Student: The target is a DUF305 domain-containing protein from Actinomycetota, possibly just one domain of it: MLTMTRNLVVFGALVFAGCSSGSAAEDGESWNKADQEFVQEMIPHHEQAVVMSEMVSNVEVSGETAALATEIIGAQASEIELMKGFLSEWGVEYDLDSDPHAGHMMSGDVSNGMMTDEELAELENSMGSDFEKMWLTMMLAHHKGAIKMAETVITDGKDARVKTLAEAIINEQQKEIELIDSLLANLGS

The starting design is a 64-residue minibinder: MNMSFDYEKFTDEQKAKYEVYTGLLLQMYTIYINMGLDDKSKKALEKAIADYEAKLEELKKFAQ

Structure prediction before any mutation:
Amino acid sequence: MLTMTRNLVVFGALVFAGCSSGSAAEDGESWNKADQEFVQEMIPHHEQAVVMSEMVSNVEVSGETAALATEIIGAQASEIELMKGFLSEWGVEYDLDSDPHAGHMMSGDVSNGMMTDEELAELENSMGSDFEKMWLTMMLAHHKGAIKMAETVITDGKDARVKTLAEAIINEQQKEIELIDSLLANLGS
Amino acid sequence: MNMSFDYEKFTDEQKAKYEVYTGLLLQMYTIYINMGLDDKSKKALEKAIADYEAKLEELKKFAQ
């Protein structure tokens, strides 16, 4: 009935009970380090997609691209809030505190398909069909990175809710990749 | 409630699905109500909402 995911310090061969701020990796937790890393990395990854998609409102693009951008904002904002809820439940700080020296989370991890600050600036300053091609190309790489991250946590994670969310992300973003590929083909990329 | 169900009959995996689907739906409803969406964007979000509503209704069948 009452599973204390916030177990206080319990030592010995069997792990019970109260959550300790100094014992985030105790046995018996519903979640593990892979779950934590996925959520901490996917939040800023999703936030970048939302920022990129908000730029679309300032540019004349195809109706399909505008609808895709709106869908991304809705789905990924929803997933951000769910993931922040997981961190709060686990007593784990959102990793924005790793930014005490400036810009750490915007340094970009290109291995995950994220844009650098320079790439975002280039996108924001582009117009018309150049913007649309660039946005679709960047969003394609961004989605492939998210799918790779989600596949990793499905294998390595422990929390069933994280795995469920990761499966939803893969399913949604694979469909969006198909649409992006079609739209790029239509633009003669 | 469209379908009566007993949450405690769910497996742990099914409980996780219930929590994720309902959490995502809550946020999508909020966006749908509060954004001034054009018709194409509104229909795209309606499709996403309907998909998760259907997943939730199928899930509830395991806990009737």
């Amino acid at each position: 009935m009452l599973t204390m995911t916030r177990n206080l310090v319990v030592f010995g061969a069997l792990v019970f009970a109260g959550c300790s701020s100094g014992s985030a990796a105790e046995d018996g937790e519903s979640w593990n380090k892979a779950d934590q890393e996925f959520v901490q990395e996917m939040i800023p990854h999703h936030e970048q997609a939302v920022v990129m998609s908000e730029m679309v409102s300032n540019v004349e693009v195809s109706g399909e691209t505008a609808a895709l951008a709106t869908e991304i904002i809705g789905a990924q904002a929803s997933e951000i809030e769910l993931m922040k809820g997981f961190l709060s439940e686990w007593g784990v700080e959102y990793d924005l505190d790793s930014d005490p020296h400036a810009g750490h989370m915007m340094s970009g991890d290109v291995s995950n398909g994220m844009m650098t600050d320079e790439e975002l600036a280039e996108l924001e300053n582009s117009m018309g069909s150049d913007f649309e091609k660039m946005w679709l190309t960047m969003m394609l790489a961004h989605h492939k990175g998210a799918i790779k991250m989600a596949e990793t946590v499905i294998t390595d994670g422990k929390d069933a809710r994280v795995k469920t969310l990761a499966e939803a992300i893969i399913n949604e973003q694979q469909k969006e990749i198909e649409l992006i590929d079609s739209l790029l083909a239509n633009l003669g990329s | 409630m469209n379908m009566s169900f007993d949450y405690e009959k769910f497996t742990d995996e099914q409980k996780a699905k219930y929590e994720v689907y309902t959490g995502l739906l809550l946020q999508m409803y909020t966006i749908y109500i509060n954004m001034g969406l054009d018709d194409k964007s509104k229909k795209a979000l309606e499709k996403a909402i309907a998909d998760y509503e259907a997943k939730l209704e199928e899930l509830k069948k395991f806990a009737q």

Where do they meet?

Tutor: At a helical surface of the target. On the binder's first helix, Ala16, Lys17, Glu19 and Val20 sit around target Ala160, Arg161 and Thr164, while Leu24 and Gln27 lie along the stretch from target Ser78 to Leu82. From the second helix, binder Tyr52 hydrogen-bonds to target Glu172. All structures and binding changes here come from a computational model, not from measurement.

Student: Would the p.Val20Met/p.Gln27His/p.Met28Ser variant be expected to bind less well than the start?

Tutor: Yes, far less well. Binder Val20 originally rests against target Arg161 and Thr164, Gln27 against target Ser78 and Glu81, and Met28 grazes that serine. The variant has no reliable docked position, so the damage cannot be traced to one swap.

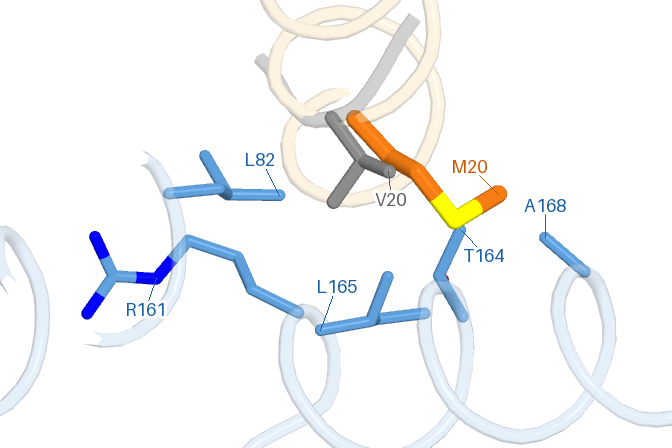
p.Val20Met on the earlier pose near target Arg161 and Thr164, with the old side chain gray, the new one orange and target residues blue. Here and below, any dashes link polar atoms that lie close in one sampled model; the discussion ignores those that don't recur across predictions.

Student: Would p.Leu24Gln/p.Ala44His/p.Lys55Asn count as affinity-maturing?

Tutor: No, predicted affinity erodes badly, and no convincing complex forms. Binder Leu24 packs against target Glu79 and Leu82, whereas Ala44 and Lys55 only brush the target. A polar amide replacing that leucine is a plausible cause, though it isn't tested alone.

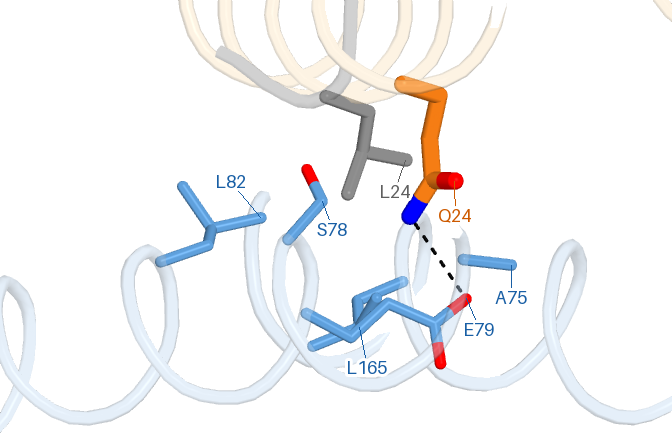
p.Leu24Gln beside target Ser78, Glu79 and Leu82.

Student: Would the binder bind better or worse after p.Glu19Phe/p.Tyr21Thr/p.Leu37Glu?

Tutor: Neither, the prediction is similar. Binder position 19 gives up its salt bridge to target Arg161, but the new ring lies against that arginine and target Phe86, perhaps compensating. The binder shifts, position 21 loses its light touch on target Thr164, and position 37 still makes no lasting contact.

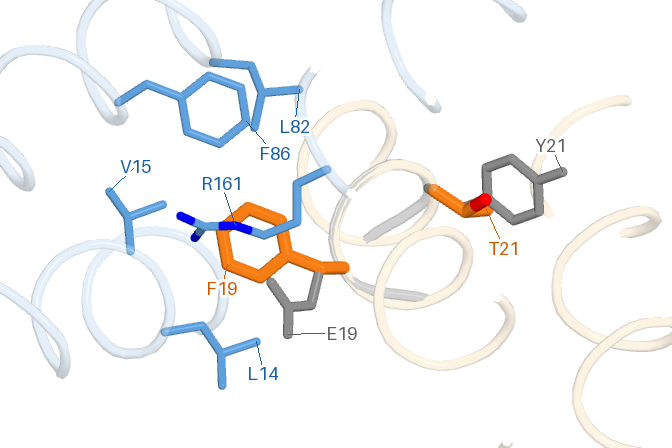
p.Glu19Phe/p.Tyr21Thr near target Phe86 and Arg161, with the old binder laid onto the new pose.

Student: Which direction does binding move with p.Lys17Met/p.Val20Ile/p.Ile31Lys?

Tutor: Steeply downward, in the model. In a shifted pose, binder Met17 still meets target Thr164, and Ile20 adds target Phe86 and Leu165 to the valine's partners. Binder Lys31 presses on target Gly74, which isoleucine only skims. Placing a charge there may be costly, but the contacts alone don't explain the drop.

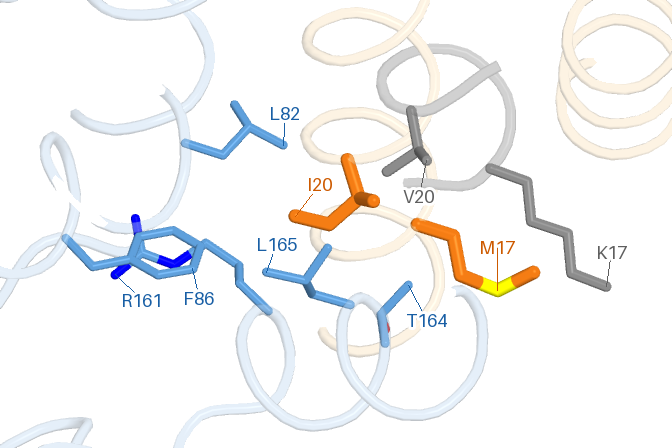
p.Lys17Met/p.Val20Ile near target Phe86, Arg161, Thr164 and Leu165.

Student: Does p.Ala16Thr/p.Leu24Asn/p.Gln27Thr make the binder stickier?

Tutor: No, it is predicted to be much less sticky, without a dependable pose. Binder Ala16 normally nestles against target Ala160 and Arg161, where threonine may be too bulky. The shorter side chains at 24 and 27 might also fail to reach target Leu82 and Glu81.

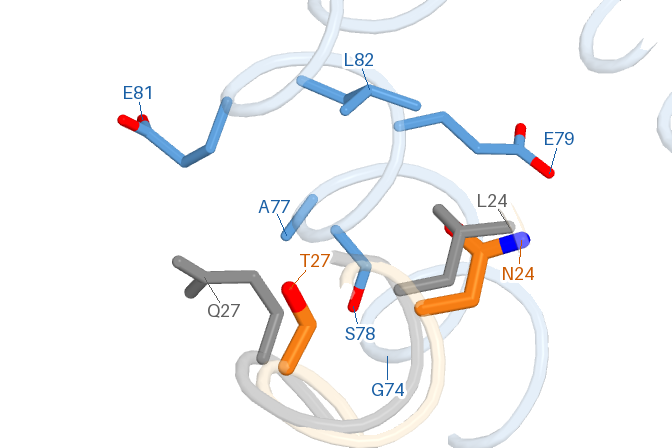
p.Leu24Asn/p.Gln27Thr on the earlier pose near target Ser78, Glu79, Glu81 and Leu82.

Student: Would the p.Ala16Ser/p.Val20Ala/p.Gln27Asp variant bind less well?

Tutor: Yes, far less well by prediction, and its placement is uncertain. Binder positions 16 and 20 both lose nonpolar character beside target Arg161, and Asp27 would bring negative charge toward target Glu81. Any of these could contribute.

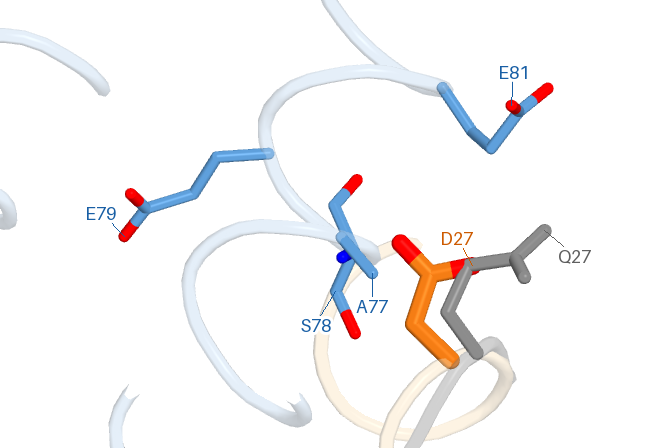
p.Gln27Asp on the earlier pose near target Ser78, Glu79 and Glu81.

Student: Is p.Glu8Asp an affinity-maturing change?

Tutor: No, computed affinity stays flat, although the pose moves. This binder loop residue keeps its charge and has no lasting target contact in either form.

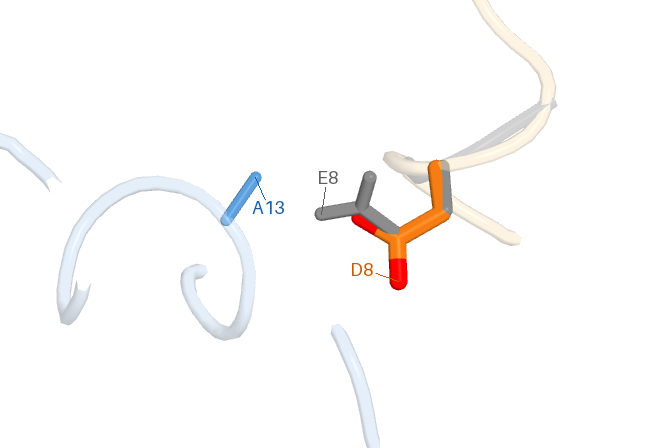
p.Glu8Asp near target Ala13, with the old binder laid onto the new pose.

Student: Is binding better or worse after p.Val20Pro?

Tutor: Much worse, the model suggests, with no settled complex. Proline lacks the backbone NH that a helix needs for hydrogen bonding, so it probably distorts the binder just where Val20 meets target Arg161 and Thr164.

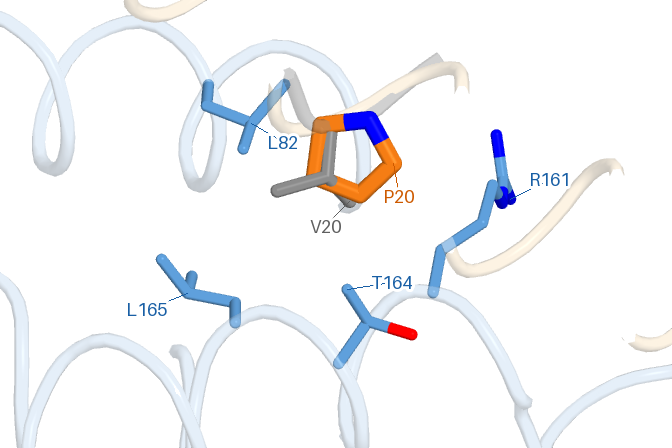
p.Val20Pro on the earlier pose among target Leu82, Arg161, Thr164 and Leu165.

Student: Which way does binding go with p.Lys17Arg?

Tutor: Nowhere; the prediction stays level. Binder Arg17 keeps the contact with target Thr164 and, in an adjusted pose, adds a salt bridge to target Glu167. Such pairs often gain little, since both charges must give up some surrounding water. The start remains the best design so far.

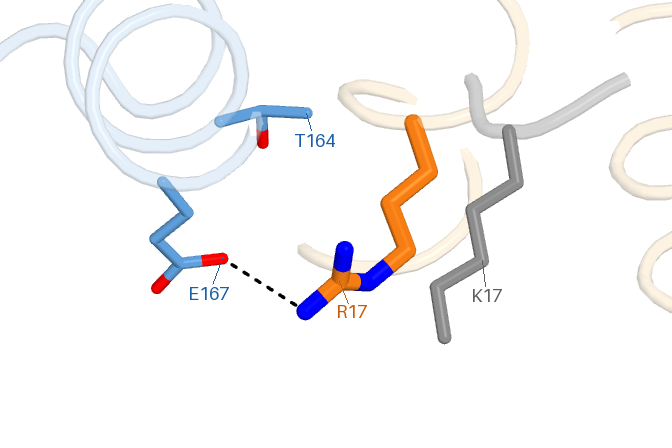
p.Lys17Arg with target Thr164 and Glu167.

Student: Does p.Met3Phe/p.Ile31Phe/p.Leu45Val make it stickier?

Tutor: Yes, it is modelled as stickier. Binder Ile31 only skims target Gly74, Ala77 and Ser78, but as the binder repositions, Phe31 settles onto target Thr70, Ile73 and Gly74. Glycine has no side chain, leaving room for a flat ring against the helix. Binder positions 3 and 45 make no lasting contact, so Phe31 is the likeliest contributor, though it isn't isolated. All three swaps carry forward in the best design so far.

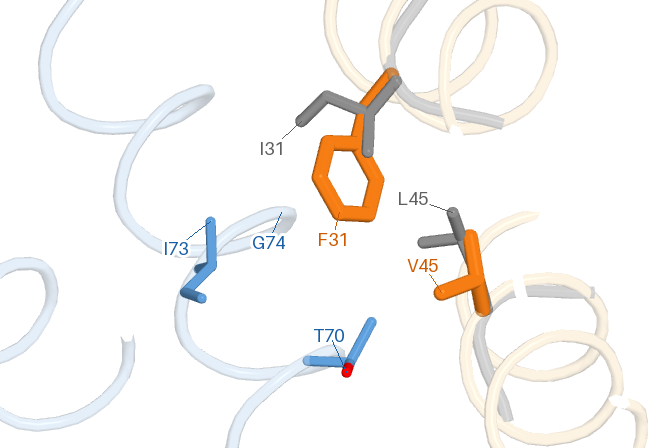
p.Ile31Phe/p.Leu45Val with target Thr70, Ile73 and Gly74, with the old binder laid onto the new pose.

Student: Would adding p.Tyr7Trp/p.Glu19Pro/p.Gln27Tyr leave it binding less well?

Tutor: Yes, expected binding is far weaker, and no trustworthy pose emerges. Binder Pro19 removes the salt bridge to target Arg161 and may bend the helix, while Tyr27 could crowd target Ser78. Binder position 7 has no steady contact to lose.

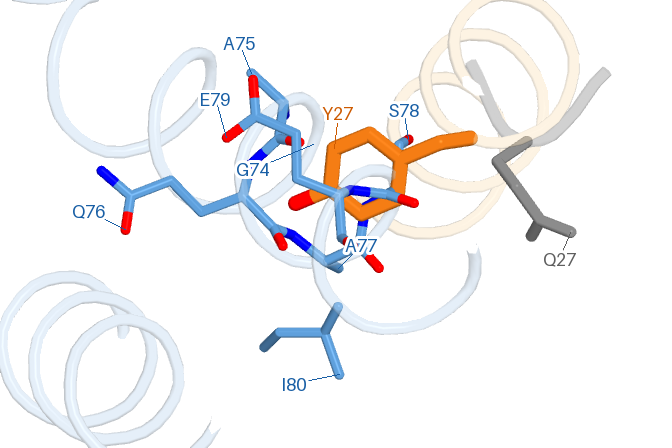
p.Gln27Tyr on the earlier pose beside the target stretch from Gly74 to Ile80.

Student: Would p.Lys40Leu be considered affinity-maturing?

Tutor: Yes, it matures predicted affinity. On the binder's second helix, Lys40 lies against target Glu64 and Ala67; leucine instead covers target Gly63 and Ala67. That small, nonpolar patch probably suits a hydrocarbon side chain better than a charged one. The pose also shifts, bringing binder Tyr21 onto target Thr164 and binder Met28 onto target Gly74 and Ala75. This becomes the best design so far.

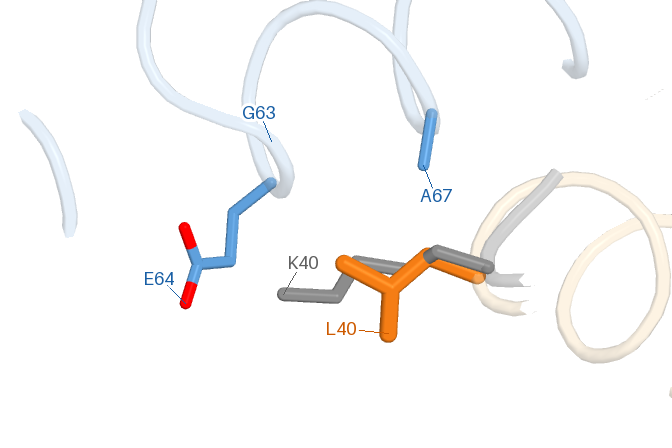
p.Lys40Leu with target Gly63, Glu64 and Ala67.

Student: Better or worse after p.Leu37Ile/p.Leu40Met/p.Ala44Gly?

Tutor: Worse, according to the model. Binder Met40 leaves the patch that leucine covers, Gly44 only grazes target Glu71 where alanine packs, and position 37 loses its faint contact with target Thr70. The binder moves, loosening Tyr21 and Met28. New contacts, including a salt bridge from binder Lys47 to target Glu71, apparently don't make up for the lost packing.

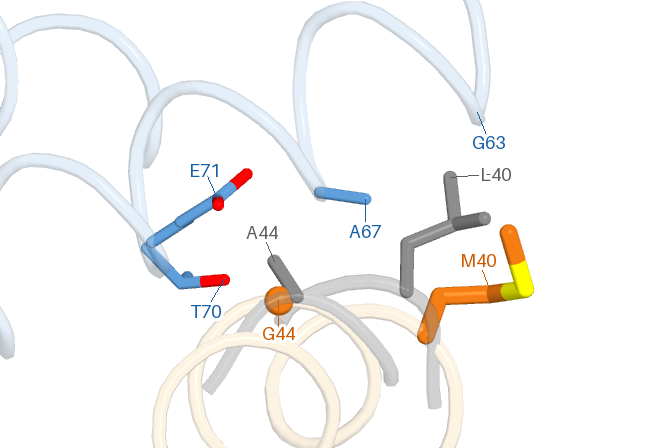
p.Leu40Met/p.Ala44Gly near target Gly63, Ala67, Thr70 and Glu71, with the old binder laid onto the new pose.

Student: Which direction does binding move with p.Met28Gln?

Tutor: Downward, in the prediction. Binder Met28 fits against target Gly74, Ala75 and Ser78, which glutamine merely brushes. The side chains are similar in length, so polarity is the likely problem. The pose shifts too, and binder Tyr52 loses its packing against target Ala168 and Glu172.

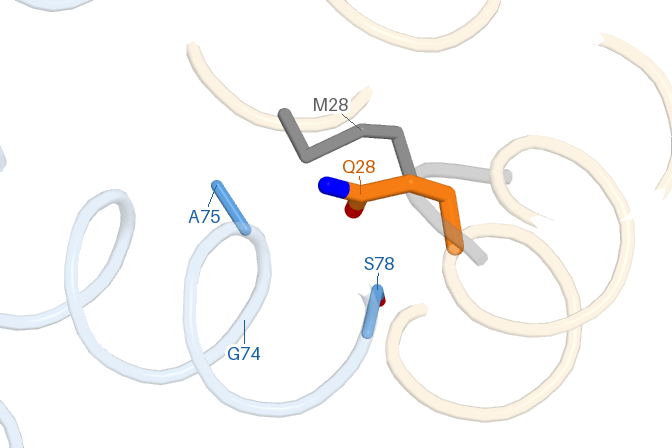
p.Met28Gln beside target Gly74, Ala75 and Ser78.

Student: Is the binder stickier with p.Glu19Phe/p.Met28Thr/p.Phe31Leu?

Tutor: No, it is computed to be far less sticky. Binder Thr28 trades methionine's packing for hydrogen bonds to target Ser78, and Leu31 hardly reaches target Gly74. Binder Tyr21 and Tyr52 also lose packing as the pose changes. Binder Phe19 again exchanges a salt bridge for contact with target Phe86. That swap is tolerated in the earlier variant, so suspicion falls on positions 28 and 31.

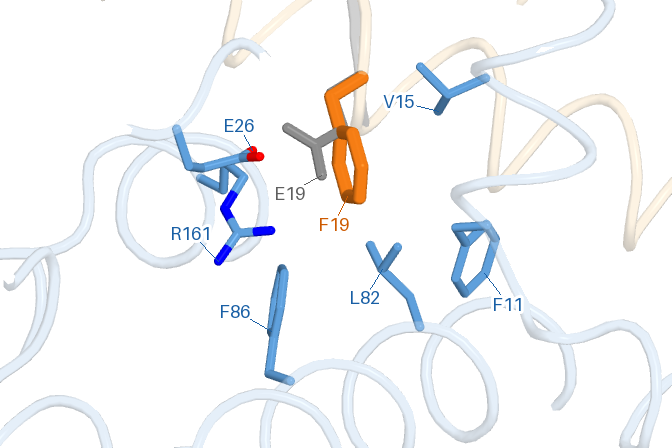
p.Glu19Phe near target Leu82, Phe86 and Arg161, with the old binder laid onto the new pose.

Student: Would the p.Asn2Ile/p.Glu8Asp/p.Tyr52Phe variant bind less well than the best design so far?

Tutor: No, it is predicted to bind better. Binder Phe52 keeps the ring against target Ala168 and Glu172 but drops the hydrogen bond to that glutamate, suggesting the hydroxyl is dispensable. Binder positions 2 and 8 have no lasting target contact, and binder Met28 slips off target Gly74. These contacts don't clearly explain the gain, and no single swap can claim it. All three join the best design so far.

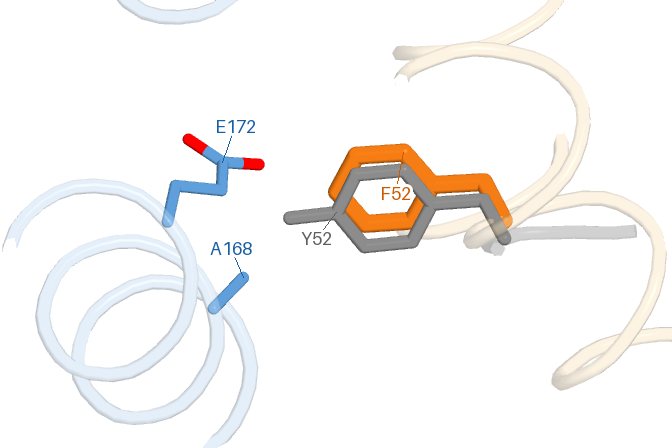
p.Tyr52Phe with target Ala168 and Glu172.

Student: Does p.Thr30Leu mature affinity?

Tutor: No, modelled affinity is about the same, and the swap isn't kept. Although it neighbours binder Phe31, position 30 makes no steady target contact as either residue, so the added nonpolar surface seems to go unused.

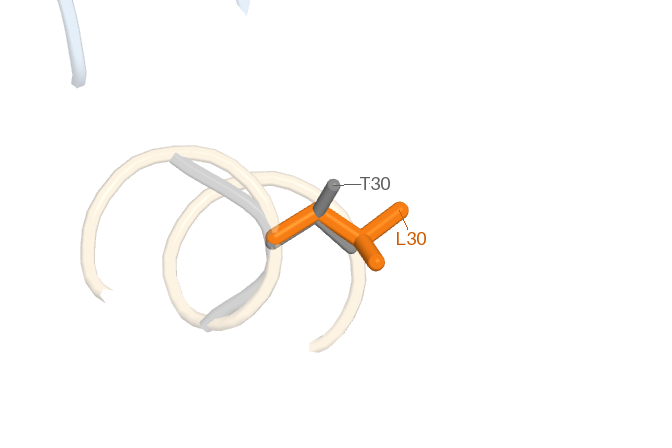
p.Thr30Leu, with the old binder laid onto the new pose and no target residue close enough to draw.

Student: In this background, is binding better or worse after p.Met28Gln?

Tutor: Far worse, by prediction. Binder Met28 here packs against target Ala75, while glutamine again only skims target Gly74, Ala75 and Ser78. The binder moves, and its Phe52 comes away from target Glu172. Methionine may therefore help seat both binder helices.

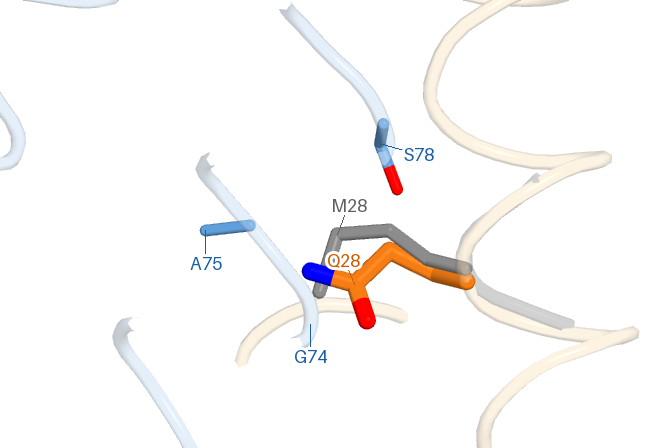
p.Met28Gln near target Gly74, Ala75 and Ser78.

Student: Which design is best overall?

Tutor: The one carrying p.Asn2Ile/p.Met3Phe/p.Glu8Asp/p.Ile31Phe/p.Lys40Leu/p.Leu45Val/p.Tyr52Phe. It is predicted to bind far better than the start, with a confidently modelled interface: MIFSFDYDKFTDEQKAKYEVYTGLLLQMYTFYINMGLDDLSKKAVEKAIADFEAKLEELKKFAQ

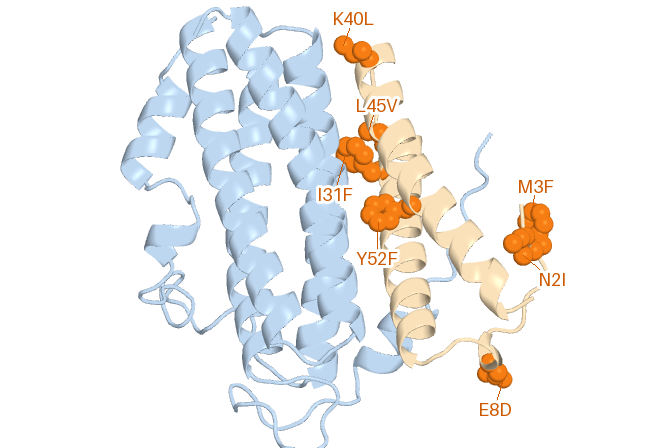
The final complex, with the target pale blue, the binder pale orange and side chains that differ from the start as orange spheres.

Student: So what does this target want from a binder?

Tutor: The predictions favor nonpolar side chains fitted against its small helical residues. Single swaps support binder Leu40 over target Gly63 and Ala67, and binder Met28 against target Ala75. Combined swaps point to phenylalanine at binder position 31, over target Thr70, Ile73 and Gly74, and at 52, against target Ala168 and Glu172.

They also favor keeping binder Ala16 and Val20 by target Arg161, Leu24 by target Leu82, Gln27 by target Ser78 and Glu81, and Ala44 by target Glu71. Every variant altering these fares worse in the model, though mostly with other swaps alongside. Binder positions 17 and 19 appear more forgiving, accepting arginine and phenylalanine respectively.

The things to avoid are proline in the binder's first helix and polar replacements at 28, and probably at 24 and 31. An extra salt bridge, or a nonpolar side chain that never reaches the target, brings no predicted gain by itself here.